The target was a DUF2853 family protein from Phyllobacteriaceae.

Target sequence: MDDHLADIRRYDPTADAEAVERIVKYLGVALRNPRSVHIDPQESRQIARVRDKWCSGRLGCSDGEKCHLATEMAALAMDGDGEKRRVTFYYLVAKQLGRLEAL

Starting binder sequence: SEIYFELIRTAFETFPPERASRTGMKFFDRFPEAGRAYLERVETAELTEAGREFAARLREEARRRGLLQ

Predicted structure:
């Protein structure tokens, strides 16, 4: 997905296409749904799900404070950027946690 | 303590310089204890010249905003 990679590279110019593809595969059909292709990083319920399912679940990070701060840092990085892609948010969180290689 | 240093260092190493600065100040403003812990840890860390410049800008702006105390 070239548009996802291009969006991610606005935040991380070194983003690897393989890592992005693995996130795209993880999110699956959610990326084809207009209600879920974007994310509101200020909506606490959406972010709690990211902490539980992405950070703790798929990425295996058991440190709740680190997960919380990583999602907050990613949200702040994207703040003010218009519509925010779920793939980009998930990428930035994984990068913050140092877990891109776990994909 | 070490968690905060790793997160802010990762952001600095990830984002383009202007975004790193803007995001770092937003983070510091929202989590001042984490930002202060980062600045304390920087005093003993081995940083590149760019890393030292980033930390110096962050410290000065945090001082202006009253976040250091």
């Amino acid at each position: 997905m070239d548009d996802h990679l291009a969006d991610i590279r606005r935040y991380d110019p070194t983003a690897d296409a393989e890592a992005v593809e693995r996130i795209v595969k993880y999110l699956g059909v959610a990326l084809r749904n207009p209600r879920s292709v974007h994310i509101d990083p200020q909506e606490s319920r959406q972010i709690a799900r990211v902490r539980d399912k992405w950070c703790s679940g798929r990425l295996g990070c058991s440190d709740g404070e680190k997960c919380h701060l990583a999602t907050e840092m990613a949200a702040l990085a994207m703040d003010g950027d218009g519509e925010k892609r779920r793939v980009t948010f998930y990428y930035l969180v994984a990068k913050q946690l140092g877990r891109l290689e776990a994909l | 303590s070490e968690i905060y240093f790793e997160l802010i260092r990762t952001a600095f190493e990830t984002f383009p310089p202007e975004r790193a600065s803007r995001t770092g100040m937003k983070f510091f403003d929202r989590f001042p204890e984490a930002g202060r812990a980062y600045l304390e840890r920087v005093e003993t860390a081995e940083l590149t010249e760019a890393g030292r410049e980033f930390a110096a800008r962050l410290r000065e702006e945090a001082r202006r905003r009253g976040l250091l105390q």

All structures and binding effects here were predicted by computation, with no experimental measurements.

The modeled complex suggested that E61V loosened binding relative to the starting binder, the initial reference. Neither side chain at this position in the binder's fourth helix touched the target steadily. Elsewhere, binder K26 gained a hydrogen bond to the backbone of target D79 and binder F27 lost target L69, but the contacts offered no clear explanation.

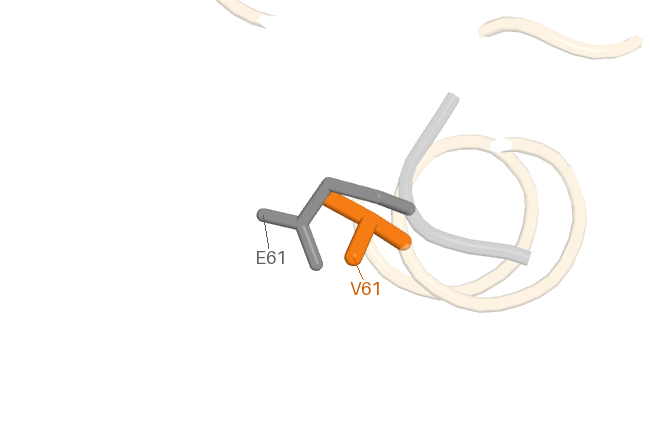
E61V, with no target residue near enough to draw; close-ups show old side chains in gray, new ones in orange and target residues in blue. Only one of the repeated predictions is pictured each time, with dashes for its possible hydrogen bonds; the discussion ignores those that don't recur across predictions.

The mutant R19F/F31Y was predicted to bind far more loosely than the reference. R19, in the binder's second helix, had formed a salt bridge with target D81 and a hydrogen bond to the backbone of target A77. Phenylalanine packed against target Y11 and A77 but could make neither bond. In a binder loop, Y31 traded packing on target L69 and E72 for a hydrogen bond to E72. Either substitution could have been costly.

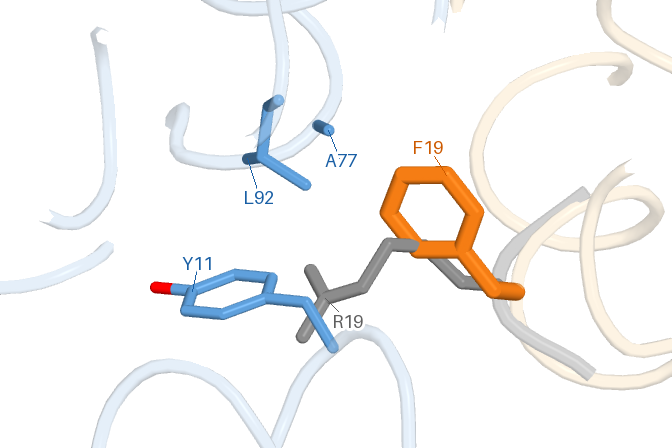
R19F near target Y11, A77 and L92, with the old binder laid onto the new pose.

With L7F, the modeled binder held the target less avidly. L7, in the first helix, had packed against target L69, A70 and Q96. The ring kept these partners and reached K66, but the backbone hydrogen bond to Q96 disappeared, and binder T10, K26 and F27 each lost some packing. The extra bulk may have unsettled the fit.

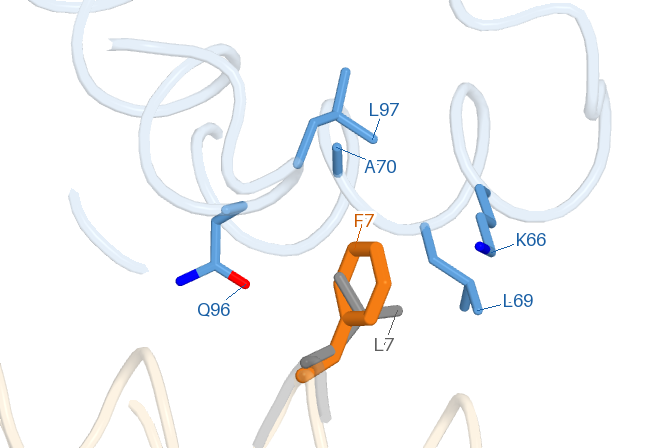
L7F among target K66, L69, A70 and Q96.

F15I/F31L underperformed the reference in the predictions. Both substitutions replaced rings in binder loops with smaller aliphatic groups. I15 kept target A77 but lost Y11, while L31 lost target E72 and only grazed L69. Hydrophobicity alone seemed insufficient, although the cost could not be divided between the two.

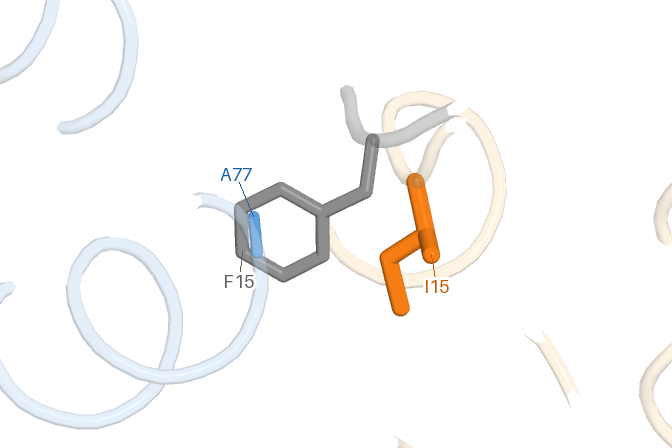
F15I beside target A77, with the old binder overlaid on the new pose.

Predicted affinity declined sharply with T14I/F27D, and no reliable bound arrangement emerged. Binder T14 had rested against target D12 and K95, while F27, in the second helix, had covered target L69, M73 and L76. A carboxylate would suit that nonpolar patch poorly, but T14I may also have contributed.

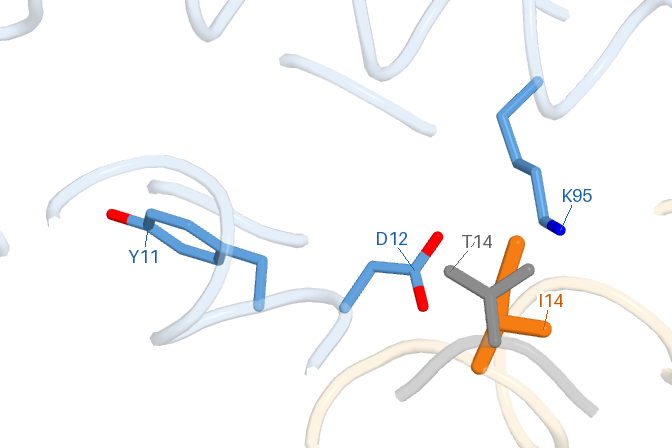
T14I near target Y11, D12 and K95.

Modeling suggested that F27Y greatly weakened binding, leaving the binder's placement uncertain. Tyrosine added only a hydroxyl to the ring that had lain against target L69, M73 and L76. That patch probably offered too little room, or no partner, for a polar group.

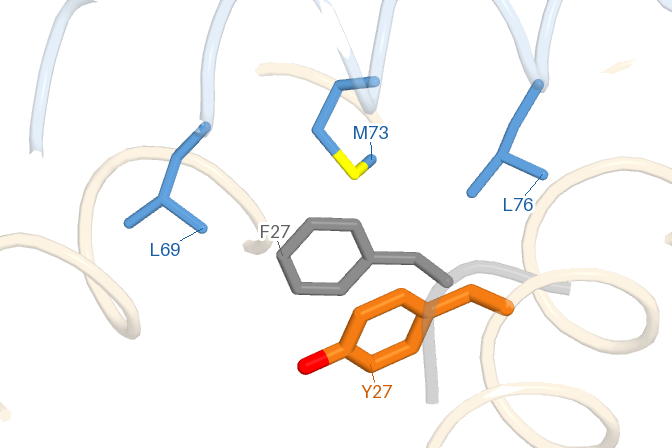
F27Y beside target L69, M73 and L76.

F27L was also computed to be far looser than the reference. Leucine lost target L69 and made only glancing contact with M73 and L76, and a new salt bridge from binder R22 to target D81 did not compensate. Taken with F27Y, this implied that the site needed both the breadth and the nonpolar character of phenylalanine.

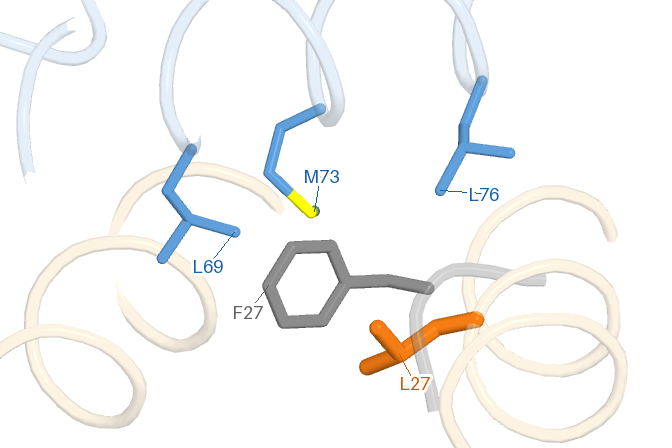
F27L facing target L69, M73 and L76.

With I8Q, the binder was expected to bind more avidly, and this mutant became the reference. Both side chains merely brushed target M73 from the first helix, while binder I3 gained packing against target E65. Glutamine may have suited a largely exposed position better, but the contacts explained little.

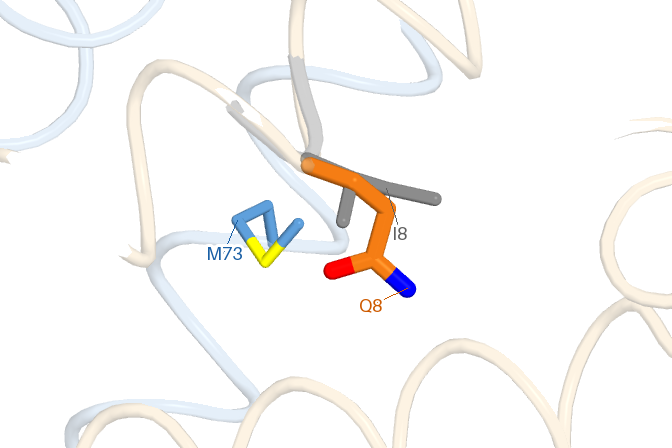
I8Q near target M73.

T10I/D29E outperformed the reference in the models and was carried forward, together with I8Q. In the first helix, T10 had packed against target Q96, whereas I10 reached K95 as well, plausibly favoring the hydrocarbon portions of these long side chains. Binder I3 also gained target L69, while binder L7 lost A70. Position 29 made no steady contact in either form, yet glutamate generally favors helices more than aspartate, so neither substitution could take sole credit.

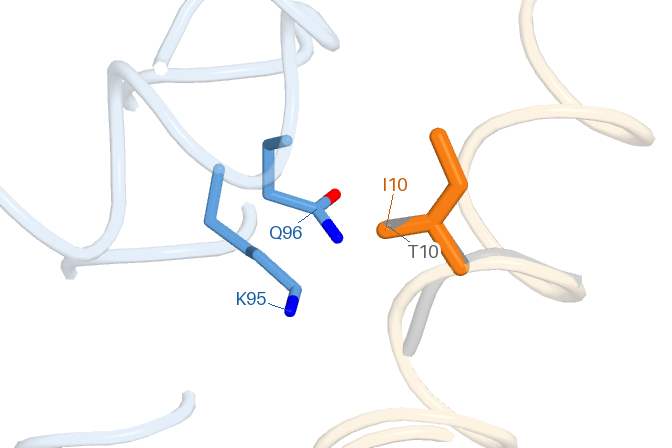
T10I against target K95 and Q96.

Computed affinity fell steeply with I3K/R30G, which gave no dependable complex. Binder I3 had packed against target E65, K66 and L69, and binder R30 had formed a salt bridge with target E72. Lysine put a positive charge near K66, while glycine removed the bridging side chain and may have destabilized the second helix. Their effects were not separated.

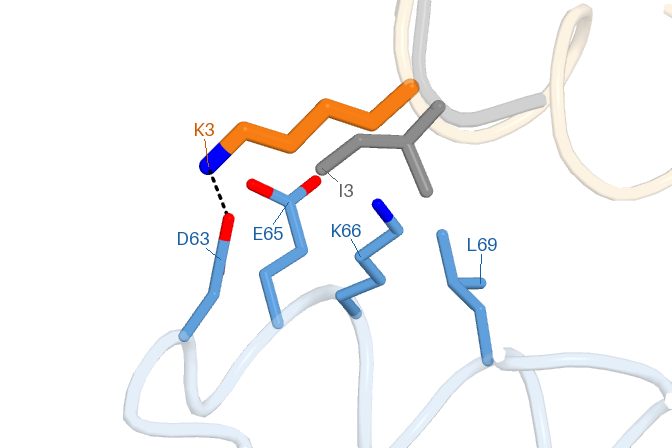
I3K near target D63, E65, K66 and L69.

The models indicated that P16F loosened binding greatly, with no trustworthy placement of the binder. The proline had sat in the loop between the first two helices, against target Y11 and P13. Phenylalanine may have crowded this spot or freed a loop that proline had held in shape.

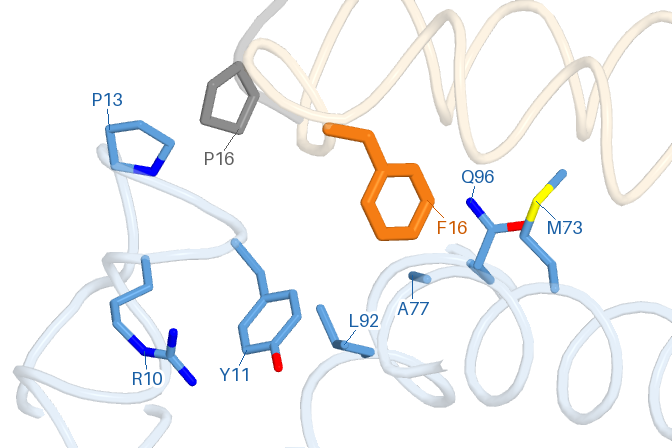
P16F near target R10, Y11 and P13, with the mutant laid onto the earlier design's pose.

R19W was predicted to bind much more weakly than the reference. Tryptophan packed against target R10 and Y11 and removed the like-charge pairing with R10, but gave up the salt bridge to D81 and the hydrogen bond to the A77 backbone. Binder A11 and F15 also lost packing. Arginine's polar bonds apparently outweighed any repulsion.

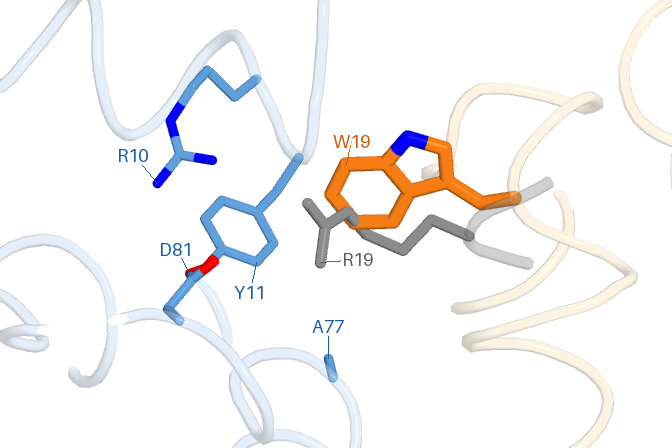
R19W among target R10, Y11, A77 and D81.

With R19N, the binder was expected to bind far less avidly, and its position could not be modeled with confidence. Asparagine was polar but neutral, and probably too short to reach target A77 and D81. Every replacement tried here was consistent with a need for arginine's reach and charge.

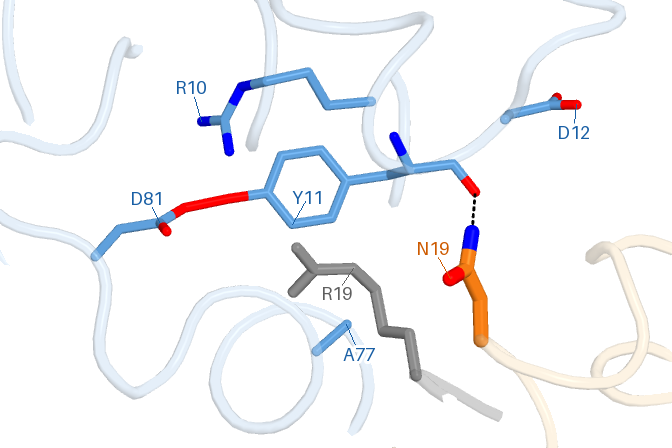
R19N near target Y11, A77 and D81.

K26F fell far short of the reference in the predictions and yielded no convincing bound structure. From the second helix, lysine had packed against target L76 and formed a salt bridge with D79. A ring could in principle supply packing, but not the complementary charge.

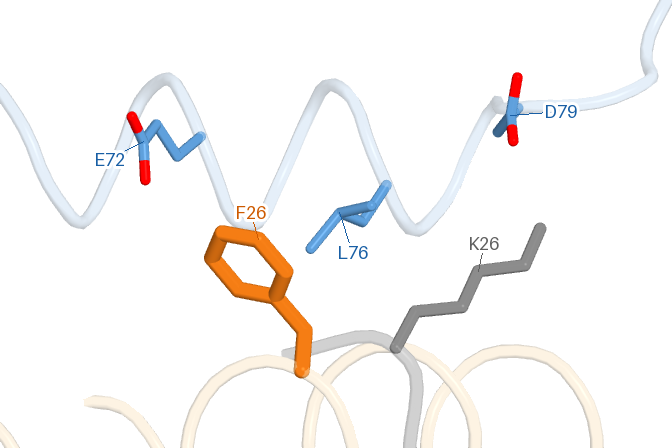
K26F near target E72, L76 and D79.

Predicted affinity dropped heavily with K26E/R30M, again without a reliable complex. These binder positions had paired with target D79 and E72, respectively. Glutamate reversed one charge and methionine erased the other, probably spoiling the match to this acidic stretch, although their shares remained unknown.

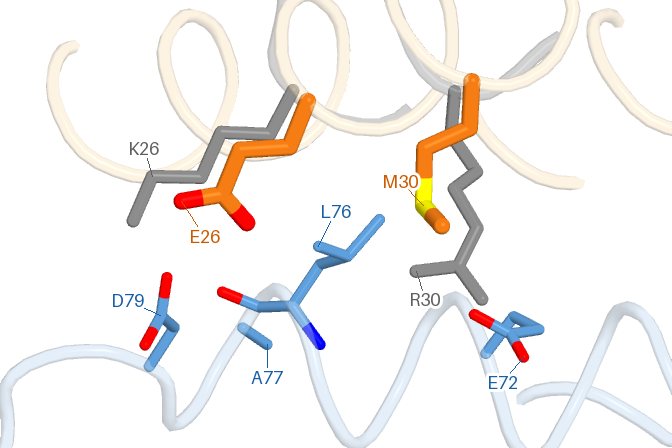
K26E/R30M near target E72, L76 and D79, with the mutant overlaid on the earlier design's pose.

The modeled complex suggested that F15Y made binding much looser. Tyrosine retained packing against target Y11 and A77 and added a hydrogen bond to Q96, while neighboring binder P16 lost target P13. Burying the hydroxyl or shifting the loop may have been costly, but the mostly favorable contact changes did not account for so large a decline.

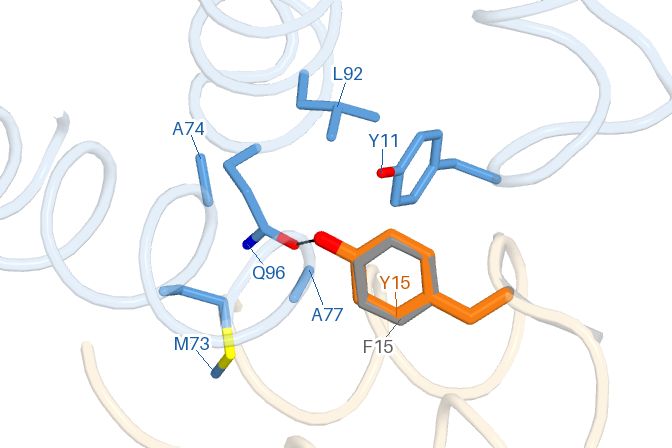
F15Y among target Y11, M73, A77 and Q96.

A11S was computed to be looser than the reference. Both alanine and serine packed against target M73 from the first helix, so the contacts did not distinguish them. A hydroxyl probably suited the nonpolar methionine less well, and serine also favors helices less.

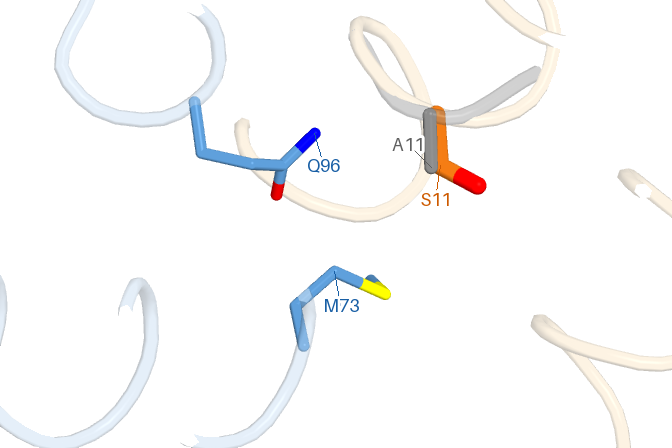
A11S beside target M73 and Q96.

With L7Y/F31I, expected binding was far weaker, and no credible arrangement of the complex was found. Binder L7 had packed against target L69 and Q96, and F31 against L69 and E72. The result echoed the earlier mutants with a ring at position 7 or without one at 31, though it isolated neither substitution.

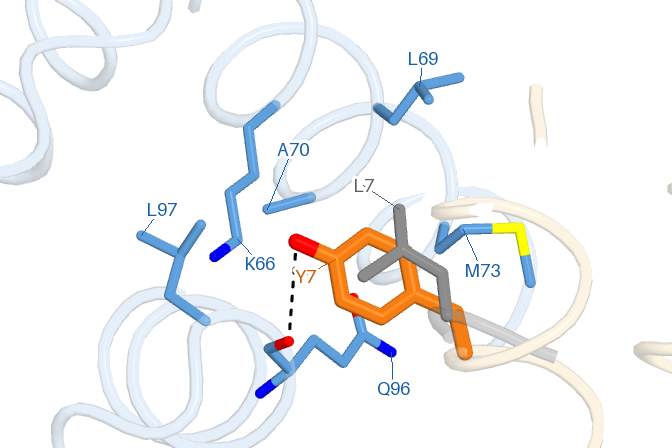
L7Y near target K66, L69, M73 and Q96.

R9Q outperformed the reference in the predictions and was kept. Neither side chain at this first-helix position contacted the target steadily. Removing a positive charge may have helped indirectly, but the contacts supplied no reason.

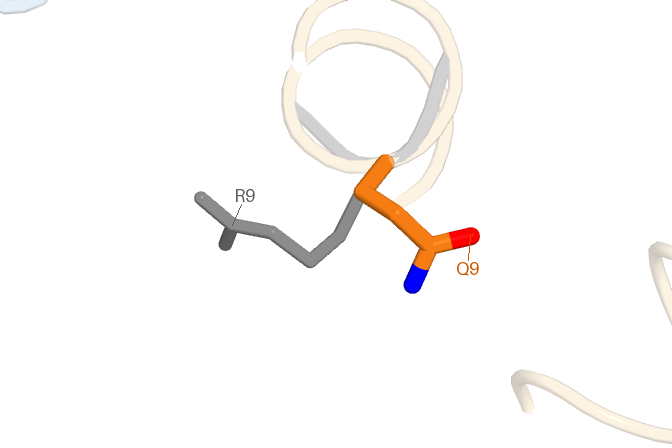
R9Q, with no target residue close enough to be drawn.

The best design overall was I8Q/R9Q/T10I/D29E. It was predicted to bind far better than the starting binder, with a confidently modeled interface that included a salt bridge from binder E6 to target K66.

Final binder sequence: SEIYFELQQIAFETFPPERASRTGMKFFERFPEAGRAYLERVETAELTEAGREFAARLREEARRRGLLQ

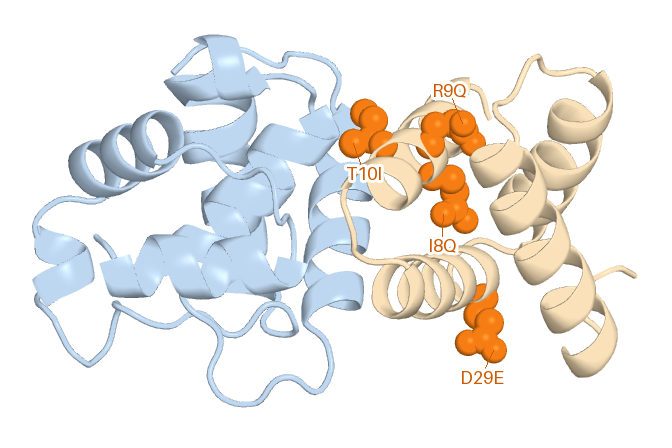
The whole final complex, with the target pale blue, the binder pale orange and side chains that differ from the start as orange spheres.

The predictions favored a binder that covered target L69, M73 and L76 with closely fitted nonpolar side chains: phenylalanine at binder position 27, leucine at 7 and alanine at 11. Binder F15 and P16 suited the region around target Y11. Paired substitutions gave less direct support for I3 and F31 near target L69, and for I10 against target Q96.

They also favored long, positive side chains facing the target's acidic residues: binder R19 for D81 and the A77 backbone, K26 for D79 and, less certainly, R30 for E72. The changes to avoid were removing these charges, adding hydroxyls at binder positions 11, 15 or 27, shrinking F27, and placing rings at 7 or 16. The predicted gains came at the edge of the interface or away from it, including glutamines at 8 and 9, and left these central side chains unchanged.